Mutating a nanobody against a DUF6794 domain-containing protein

The starting design was a 126-residue nanobody set against a mostly helical face of the DUF6794 domain-containing protein from Methylomagnum ishizawai. Every structure and binding outcome here was computed rather than measured.

Target sequence: MNTPHAPFDPKSEPDCPLTLHDAVARTLDHLSEREARIIAHLPETGLEELNRYGLGADIRKRFALWRGNRGLMAACGALNPEDASLEIIRAVWERLRAG

Starting nanobody, numbered sequentially rather than by an antibody scheme: QVQLVESGGGLVQAGGSLRLSCAASGNISGPYLVGWYRQTPGSQRELVATIVMMRSTDAGNTNYVDSVKGRFTISGDNAKNTVYLQMSSLKPEDTAVYYCNLETAFPEGGRGGDYWGQGTQVTVSS

In silico complex, binder last:
Amino acid sequence: MNTPHAPFDPKSEPDCPLTLHDAVARTLDHLSEREARIIAHLPETGLEELNRYGLGADIRKRFALWRGNRGLMAACGALNPEDASLEIIRAVWERLRAG
Amino acid sequence: QVQLVESGGGLVQAGGSLRLSCAASGNISGPYLVGWYRQTPGSQRELVATIVMMRSTDAGNTNYVDSVKGRFTISGDNAKNTVYLQMSSLKPEDTAVYYCNLETAFPEGGRGGDYWGQGTQVTVSS
């Protein structure tokens, strides 16, 4: 066994948000116009599908939710990465629907 | 690697109806947006209607440009990855080539894309 485990460290990963507000802002900044259009057209019932297969998987990876970004999970009121990413997606969706 | 085939165009008298189909094949993951556009010579393509398609059985939201509201209906069949445009009360100004557009994002091991069909002619005689 030669692969070390590195815990999540906010200083070494400045692109990983620690708050819900920052996660939403970064997600909005990274969306393409196509991605934003698709999200804006979703009904609320579509957010779970987006969380499972699409943007949610990307959020969980990019924001280190599987690697111990517990600050962000707590900020989302979540006990697991899937619930945290869904909260971020819901907030993003609300912003994109409001125009 | 998404391919779109439009069908259902043709010649129809004013006041008549047509149903256009857009069948998508290939791997599509996550929600995707389908739009019908139309184009007359010398003009840019104009959006007509959109529907969000999802892999679940839930109905997706639809939107229409004002000039077709109440006359055109966009719908989808998720099992067949097919979108329809039911056109009623057709007017000569609806004459155009109608294009299906499919937009994907949030790829799983692939990339999102912007795909277009070949177009189908709709001609409405006065």
């Amino acid at each position: 066994m030669n692969t070390p485990h590195a815990p999540f460290d906010p200083k070494s990963e400045p692109d990983c948000p620690l708050t819900l507000h920052d996660a939403v802002a970064r997600t909005l900044d990274h969306l393409s116009e196509r991605e934003a259009r698709i999200i804006a057209h979703l009904p609320e019932t579509g957010l779970e599908e987006l969380n499972r297969y699409g943007l949610g998987a990307d959020i969980r990876k990019r924001f280190a939710l599987w690697r111990g970004n517990r600050g962000l999970m707590a900020a989302c009121g979540a006990l697991n990465p899937e619930d945290a990413s869904l909260e971020i997606i819901r907030a993003v969706w609300e912003r994109l629907r409001a125009g | 690697q998404v391919q779109l085939v439009e069908s259902g165009g043709g010649l129809v008298q004013a006041g008549g109806s047509l149903r256009l189909s857009c069948a998508a094949s290939g791997n599509i993951s996550g929600p995707y947006l389908v739009g019908w556009y139309r184009q007359t010579p010398g003009s840019q393509r104009e959006l007509v209607a959109t529907i969000v398609m999802m892999r679940s059985t839930d109905a997706g939201n639809t939107n229409y440009v004002d000039s077709v509201k109440g006359r055109f209906t966009i719908s989808g069949d998720n099992a067949k990855n097919t979108v329809y445009l039911q056109m009623s009360s057709l007017k000569p100004e609806d004459t155009a080539v109608y294009y299906c557009n499919l937009e994907t994002a949030f790829p799983e091991g692939g990339r999102g894309g912007d795909y277009w069909g070949q177009g189908t002619q709709v001609t409405v005689s006065s």

In CDR1, P31 lay against target L42 and E49, and L33 against target R37 and H41. In CDR2, V52 and M54 covered the target's H41 to P43 stretch with help from framework N61, while the backbone of R55 and S56 hydrogen-bonded to target E49. In CDR3, E103 formed a salt bridge with target R37, A105 and F106 sat by target E35, and the G113 backbone bonded to target R34.

Round 1 introduced V52H and F106T. V52 had rested on target H41, and F106 on target E35, I39, L50 and L55. The predicted grip loosened greatly, and the starting design remained the parent sequence. The variant could not be placed reliably, so there were no contacts to read. Both mutations made a hydrophobic contact more polar, and either could have been responsible.

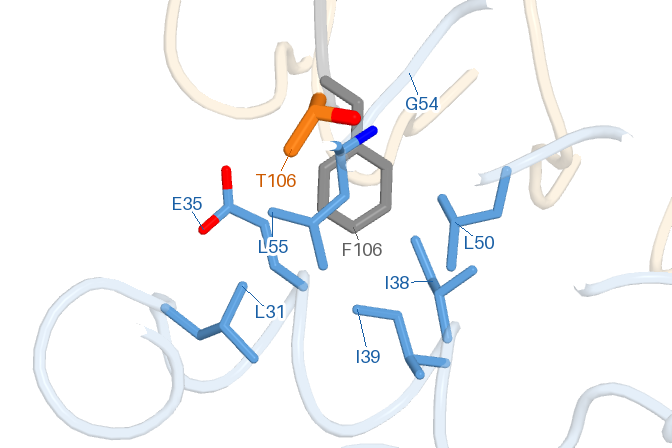
F106T near target E35, I39, L50 and L55, with the old side chain gray, the new one orange and target residues blue. Dashes in these pictures mark polar contacts in a single prediction; the text follows the consensus of the predictions, so the two can differ.

Round 2 brought G30R and T104Q. G30 had only grazed target E49, and T104 target R34 and I38. The pair enhanced predicted affinity, and both mutations entered the parent sequence. R30 found no stable partner and Q104 remained marginal, while neighbouring P31 exchanged target E49 for I38. CDR1 may have settled differently, but the contacts do not really explain the gain.

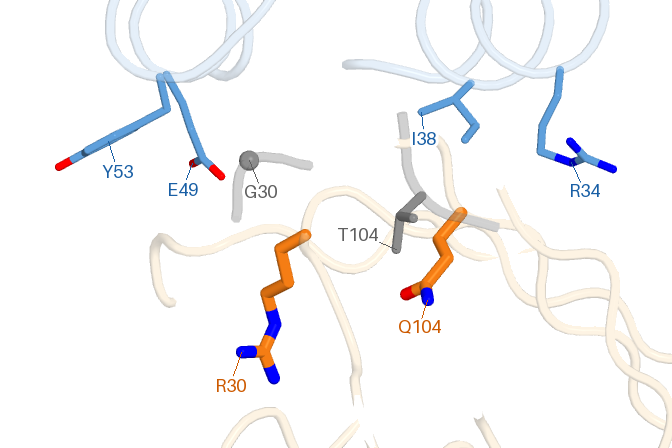
T104Q and G30R with target R34, I38, E49 and Y53.

Round 3 combined L33Y, at the leucine lying on target R37 and H41, with G113D, at the glycine bonded to target R34. We'd expect far weaker binding than the parent's. No dependable pose emerged. Tyrosine may have been too bulky, or the loop may have needed glycine's backbone freedom.

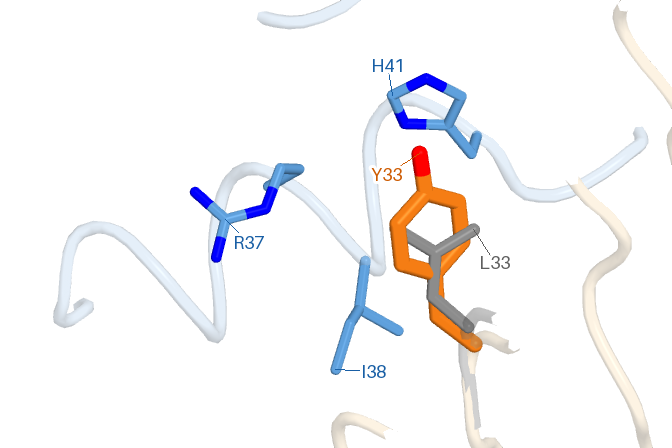
L33Y beside target R37, I38 and H41.

Round 4 tried F106E and G113S. In this parent's model F106 only brushed target E35, while G113 still bonded to target R34. Predicted affinity went down. E106 remained peripheral, and S113 lost the backbone bond, although binder E103 gained a salt bridge to target R34. The lost bond could account for the drop, as could placing a carboxylate near target E35.

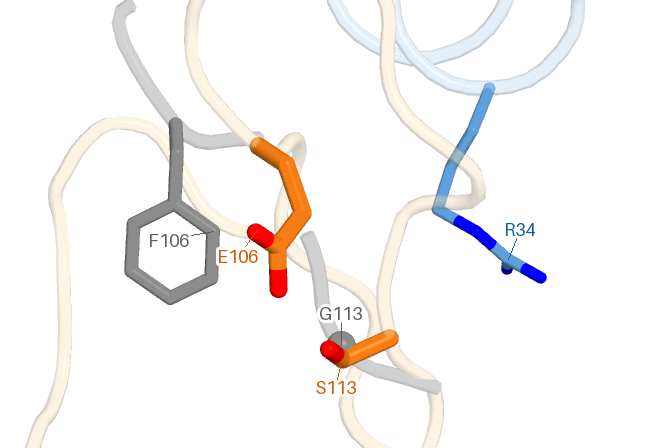
G113S and F106E, shown with target R34.

In round 5 the binder was altered by S56Y and G109L. S56 had bonded to target E49 through its backbone, and G109 had no lasting contact. The modelled grip loosened. Y56 kept the bond and lay against target E49 and Y53, but binder R55 stopped packing against that glutamate and binder M54 left target P43. The ring may have won its contacts at its neighbours' expense.

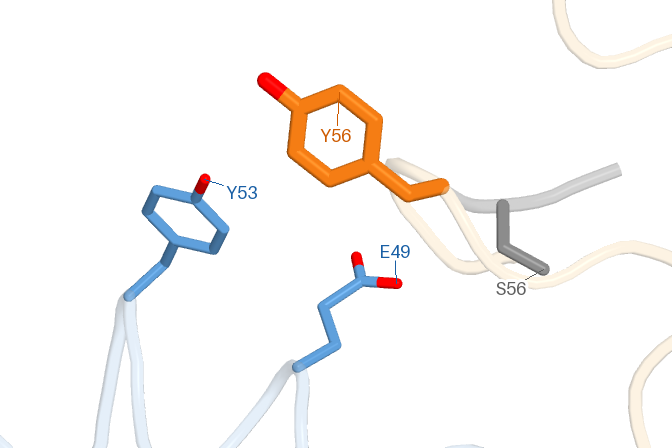
S56Y beside target E49 and Y53.

Round 6 paired S56A, at that same backbone bond, with A105D, where alanine had sat against target E35. The substitutions sharply reduced predicted affinity. A56 preserved the bond to target E49, while D105 put its negative charge close to target E35. Repulsion between the carboxylates is the likeliest reason, though the aspartate was not tested alone.

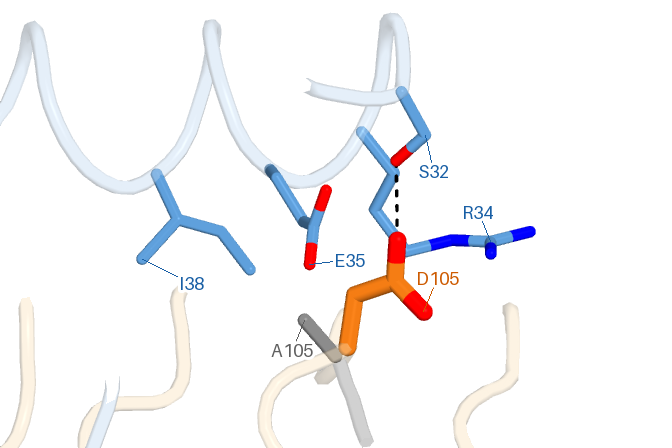
A105D among target S32, R34, E35 and I38.

Round 7 made L33W and G109V, replacing the leucine on target R37 and H41 and a glycine with no regular partner. Binding was predicted to be far weaker than the parent's. The complex had no trustworthy arrangement. Since position 109 lay off the interface, I suspect the large indole did not fit where leucine had.

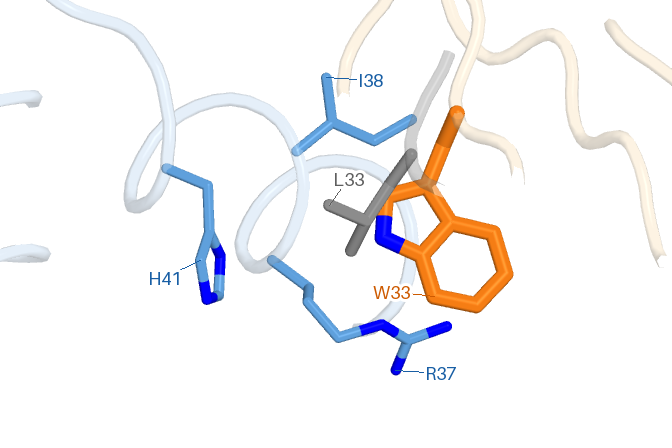
L33W with target R37, I38 and H41.

Round 8 introduced S56R and D114E. S56 had made its backbone bond to target E49, and D114 had skimmed target R34. Predicted affinity stayed about the same, and the parent was kept. R56 retained the bond but approached the like charge of target R52, while E114 stayed marginal. A new salt bridge from binder E103 to target R34 may have offset any repulsion.

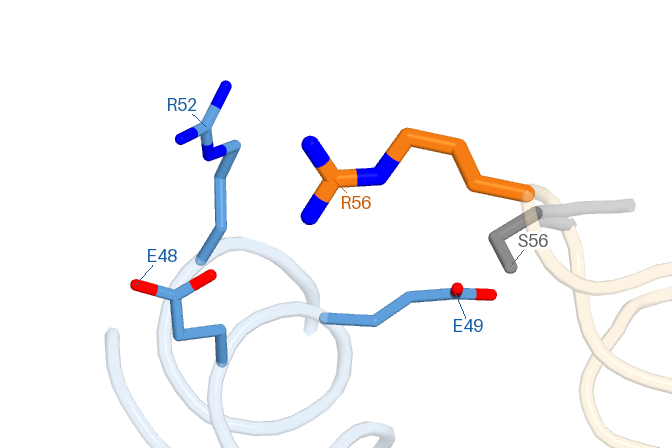
S56R near target E48, E49 and R52.

Round 9 altered CDR3 by P107N and G109E, where the proline had just reached target E35 and the glycine had held nothing. The computed grip was essentially unchanged, and neither mutation was carried forward. Neither new side chain engaged the target consistently, which suggests that this part of the loop tolerates polar replacements.

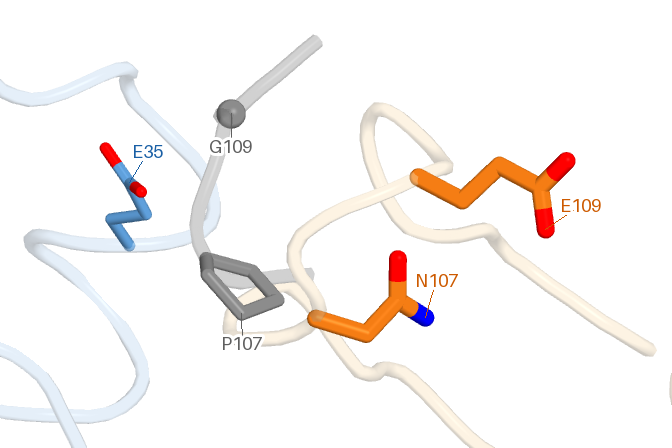
P107N and G109E, shown with target E35.

Round 10 tested R55I and F106Q. R55 had lain along target E49 and Y53, with a backbone bond to the former, and F106 had lightly touched target E35. The pair reduced predicted affinity. I55 kept both interactions with target E49 but lost Y53, and Q106 made little contact. A short, branched side chain may substitute poorly for arginine, though removing the phenylalanine could matter as much.

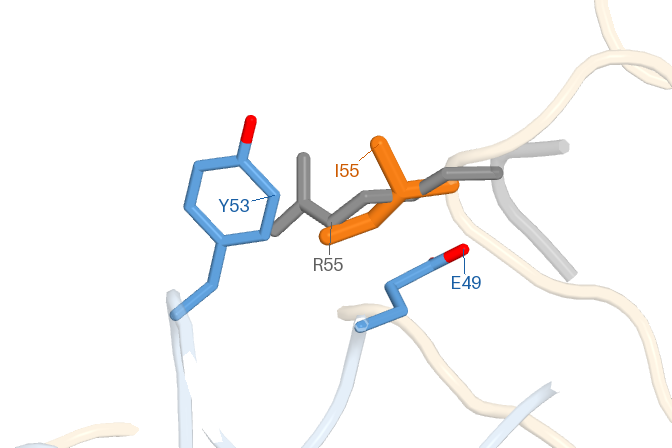
R55I beside target E49 and Y53.

Round 11 made G112A and G113S next to target R34, which the first glycine had grazed and the second had hydrogen-bonded. We'd expect this variant to bind more weakly than the parent. A112 stayed marginal and S113 again lost the backbone bond, despite added packing by binder F106. Seeing that loss twice with serine suggests the bond depends on a conformation that glycine adopts more easily.

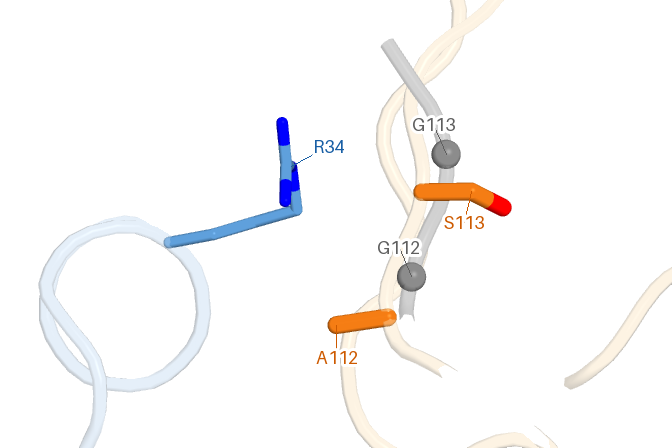
G113S and G112A next to target R34.

Round 12 combined L33Q and R55Y, at the binder's contacts with target R37 and H41 and with target E49 and Y53, respectively. Predicted affinity fell steeply. There was no convincing pose to inspect. Glutamine is close to leucine in size, so if position 33 was responsible, polarity probably mattered as well as bulk.

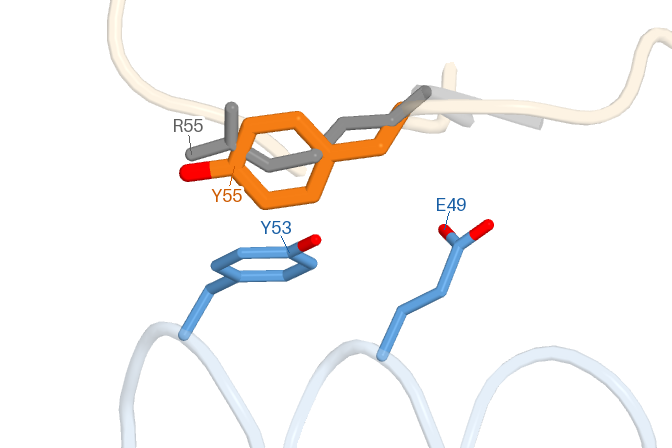
R55Y with target E49 and Y53.

In round 13 the binder took P31V and Q104Y. P31 had nestled against target I38 and L42, while Q104 had scarcely reached target R34 and I38. The modelled grip became much looser, and the nanobody's placement was uncertain. Valine may have reshaped CDR1, or tyrosine may have crowded the target helix.

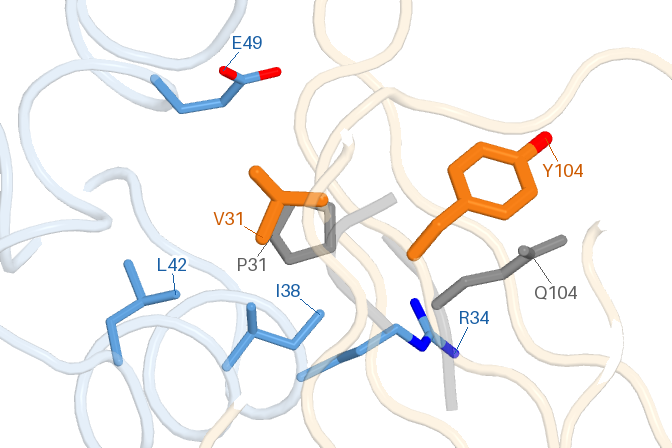
P31V and Q104Y with target R34, I38, L42 and E49.

Round 14 brought R55K, at the arginine along target E49 and Y53, and F106L, at the ring near target E35. The substitutions lowered predicted affinity. K55 reproduced the arginine's contacts and L106 touched as lightly as phenylalanine had, so the contacts leave this loss unexplained. Preserving charge at one site and hydrophobicity at the other was not enough.

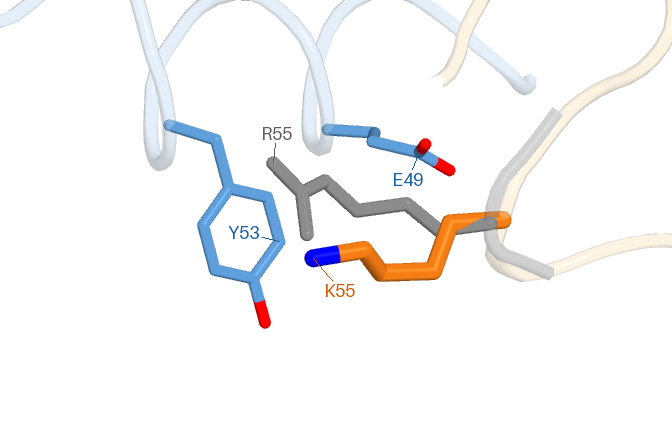
R55K alongside target E49 and Y53.

Round 15 tried L33T and S56N, changing the leucine against target R37 and H41 and the serine bonded to target E49. Expected binding was far weaker than the parent's, with no reliable docking arrangement. Threonine is shorter and more polar than leucine and plausibly could not cover the same surface, although asparagine may have contributed.

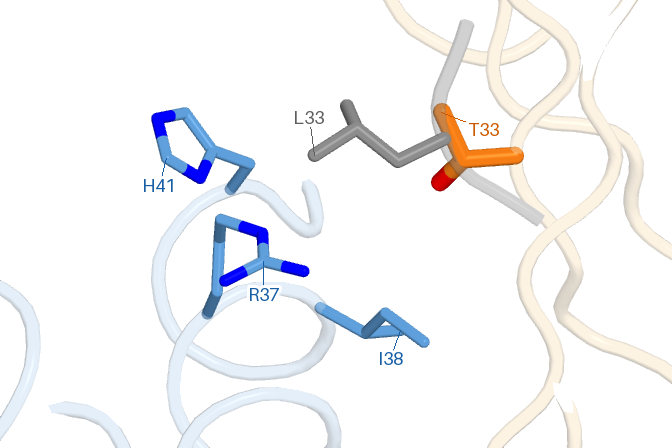
L33T near target R37, I38 and H41.

Round 16 introduced L33R and G109R, again replacing the leucine on target R37 and H41 and the unengaged glycine. Predicted affinity dropped a long way. R33 lay against target R37, bringing two positive charges together, and no longer covered target H41. R109 found no steady partner, so repulsion and lost packing at position 33 seem the likelier causes.

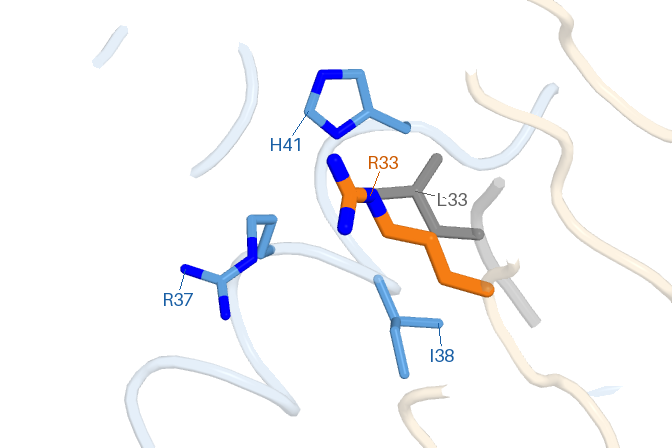
L33R beside target R37, I38 and H41.

Round 17 altered the binder by P31F and P107T. P31 had rested on target I38 and L42, and P107 had brushed target E35. The predicted grip tightened, and both mutations joined the parent sequence. F31 lay against target E49 and L50, while T107 made no lasting contact. Binder R30 now formed a salt bridge with target E49 and leaned on Y53, as binder R55 gave up its packing on both. The ring probably repositioned CDR1 and brought R30 into play, though an effect of freeing CDR3 from its proline cannot be excluded.

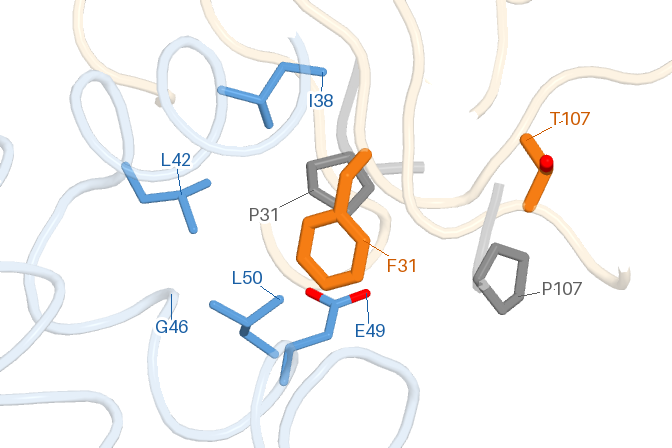
P31F and P107T with target I38, L42, G46, E49 and L50.

Round 18 applied R30T and D114N to this new parent, in which R30 engaged target E49 and Y53 and D114 grazed target R34. The pair reduced predicted affinity and was not kept. T30 still touched target E49 but had neither the salt bridge nor the tyrosine contact, while N114 stayed marginal. That points to the arginine's charge and reach as useful in this setting.

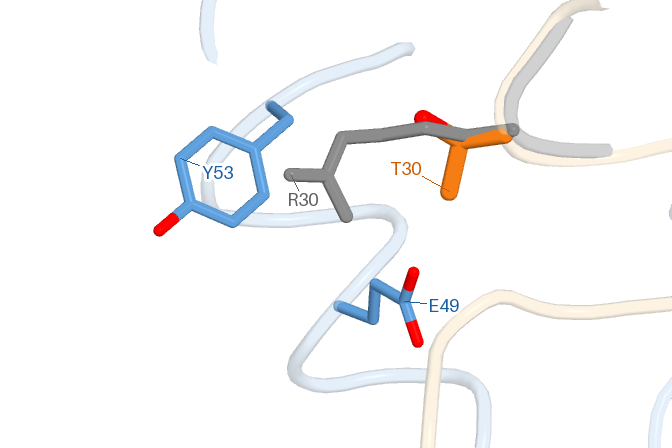
R30T beside target E49 and Y53.

The best design was therefore the one from round 17, carrying G30R, P31F, T104Q and P107T. It was predicted to bind far better than the starting design, with moderate confidence in the modelled interface.

Final sequence: QVQLVESGGGLVQAGGSLRLSCAASGNISRFYLVGWYRQTPGSQRELVATIVMMRSTDAGNTNYVDSVKGRFTISGDNAKNTVYLQMSSLKPEDTAVYYCNLEQAFTEGGRGGDYWGQGTQVTVSS

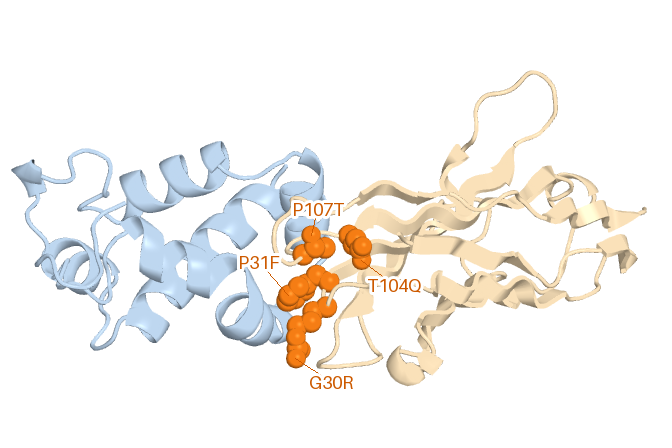
The whole final complex, with the target pale blue, the binder pale orange and side chains that differ from the start as orange spheres.

The predictions favor a binder that surrounds target E49 and covers the nonpolar surface nearby. On the binder, that means arginine at 30 for target E49 and Y53, phenylalanine at 31 against target E49 and L50, and backbone bonds from 55 and 56, where no tested replacement improved on arginine and serine. They favor leucine at 33, with V52, M54 and N61, over the target's H41 to P43 stretch, although M54 and N61 were never varied. In CDR3 the favored design keeps the likewise unvaried E103 paired with target R37, a small neutral A105 against target E35, F106 on target I39, L50 and L55, and glycine at 113 for the backbone bond to target R34. Binder positions 107 and 109 appear more forgiving.

Because mutations always came in pairs, these single-position preferences remain inferences. The clearest warning is against replacing binder L33, since every variant with an aromatic, polar or charged residue there was predicted to bind far worse. The predictions also discourage an acid facing target E35, a base against target R37, and giving up the binder's R55, F106 or G113.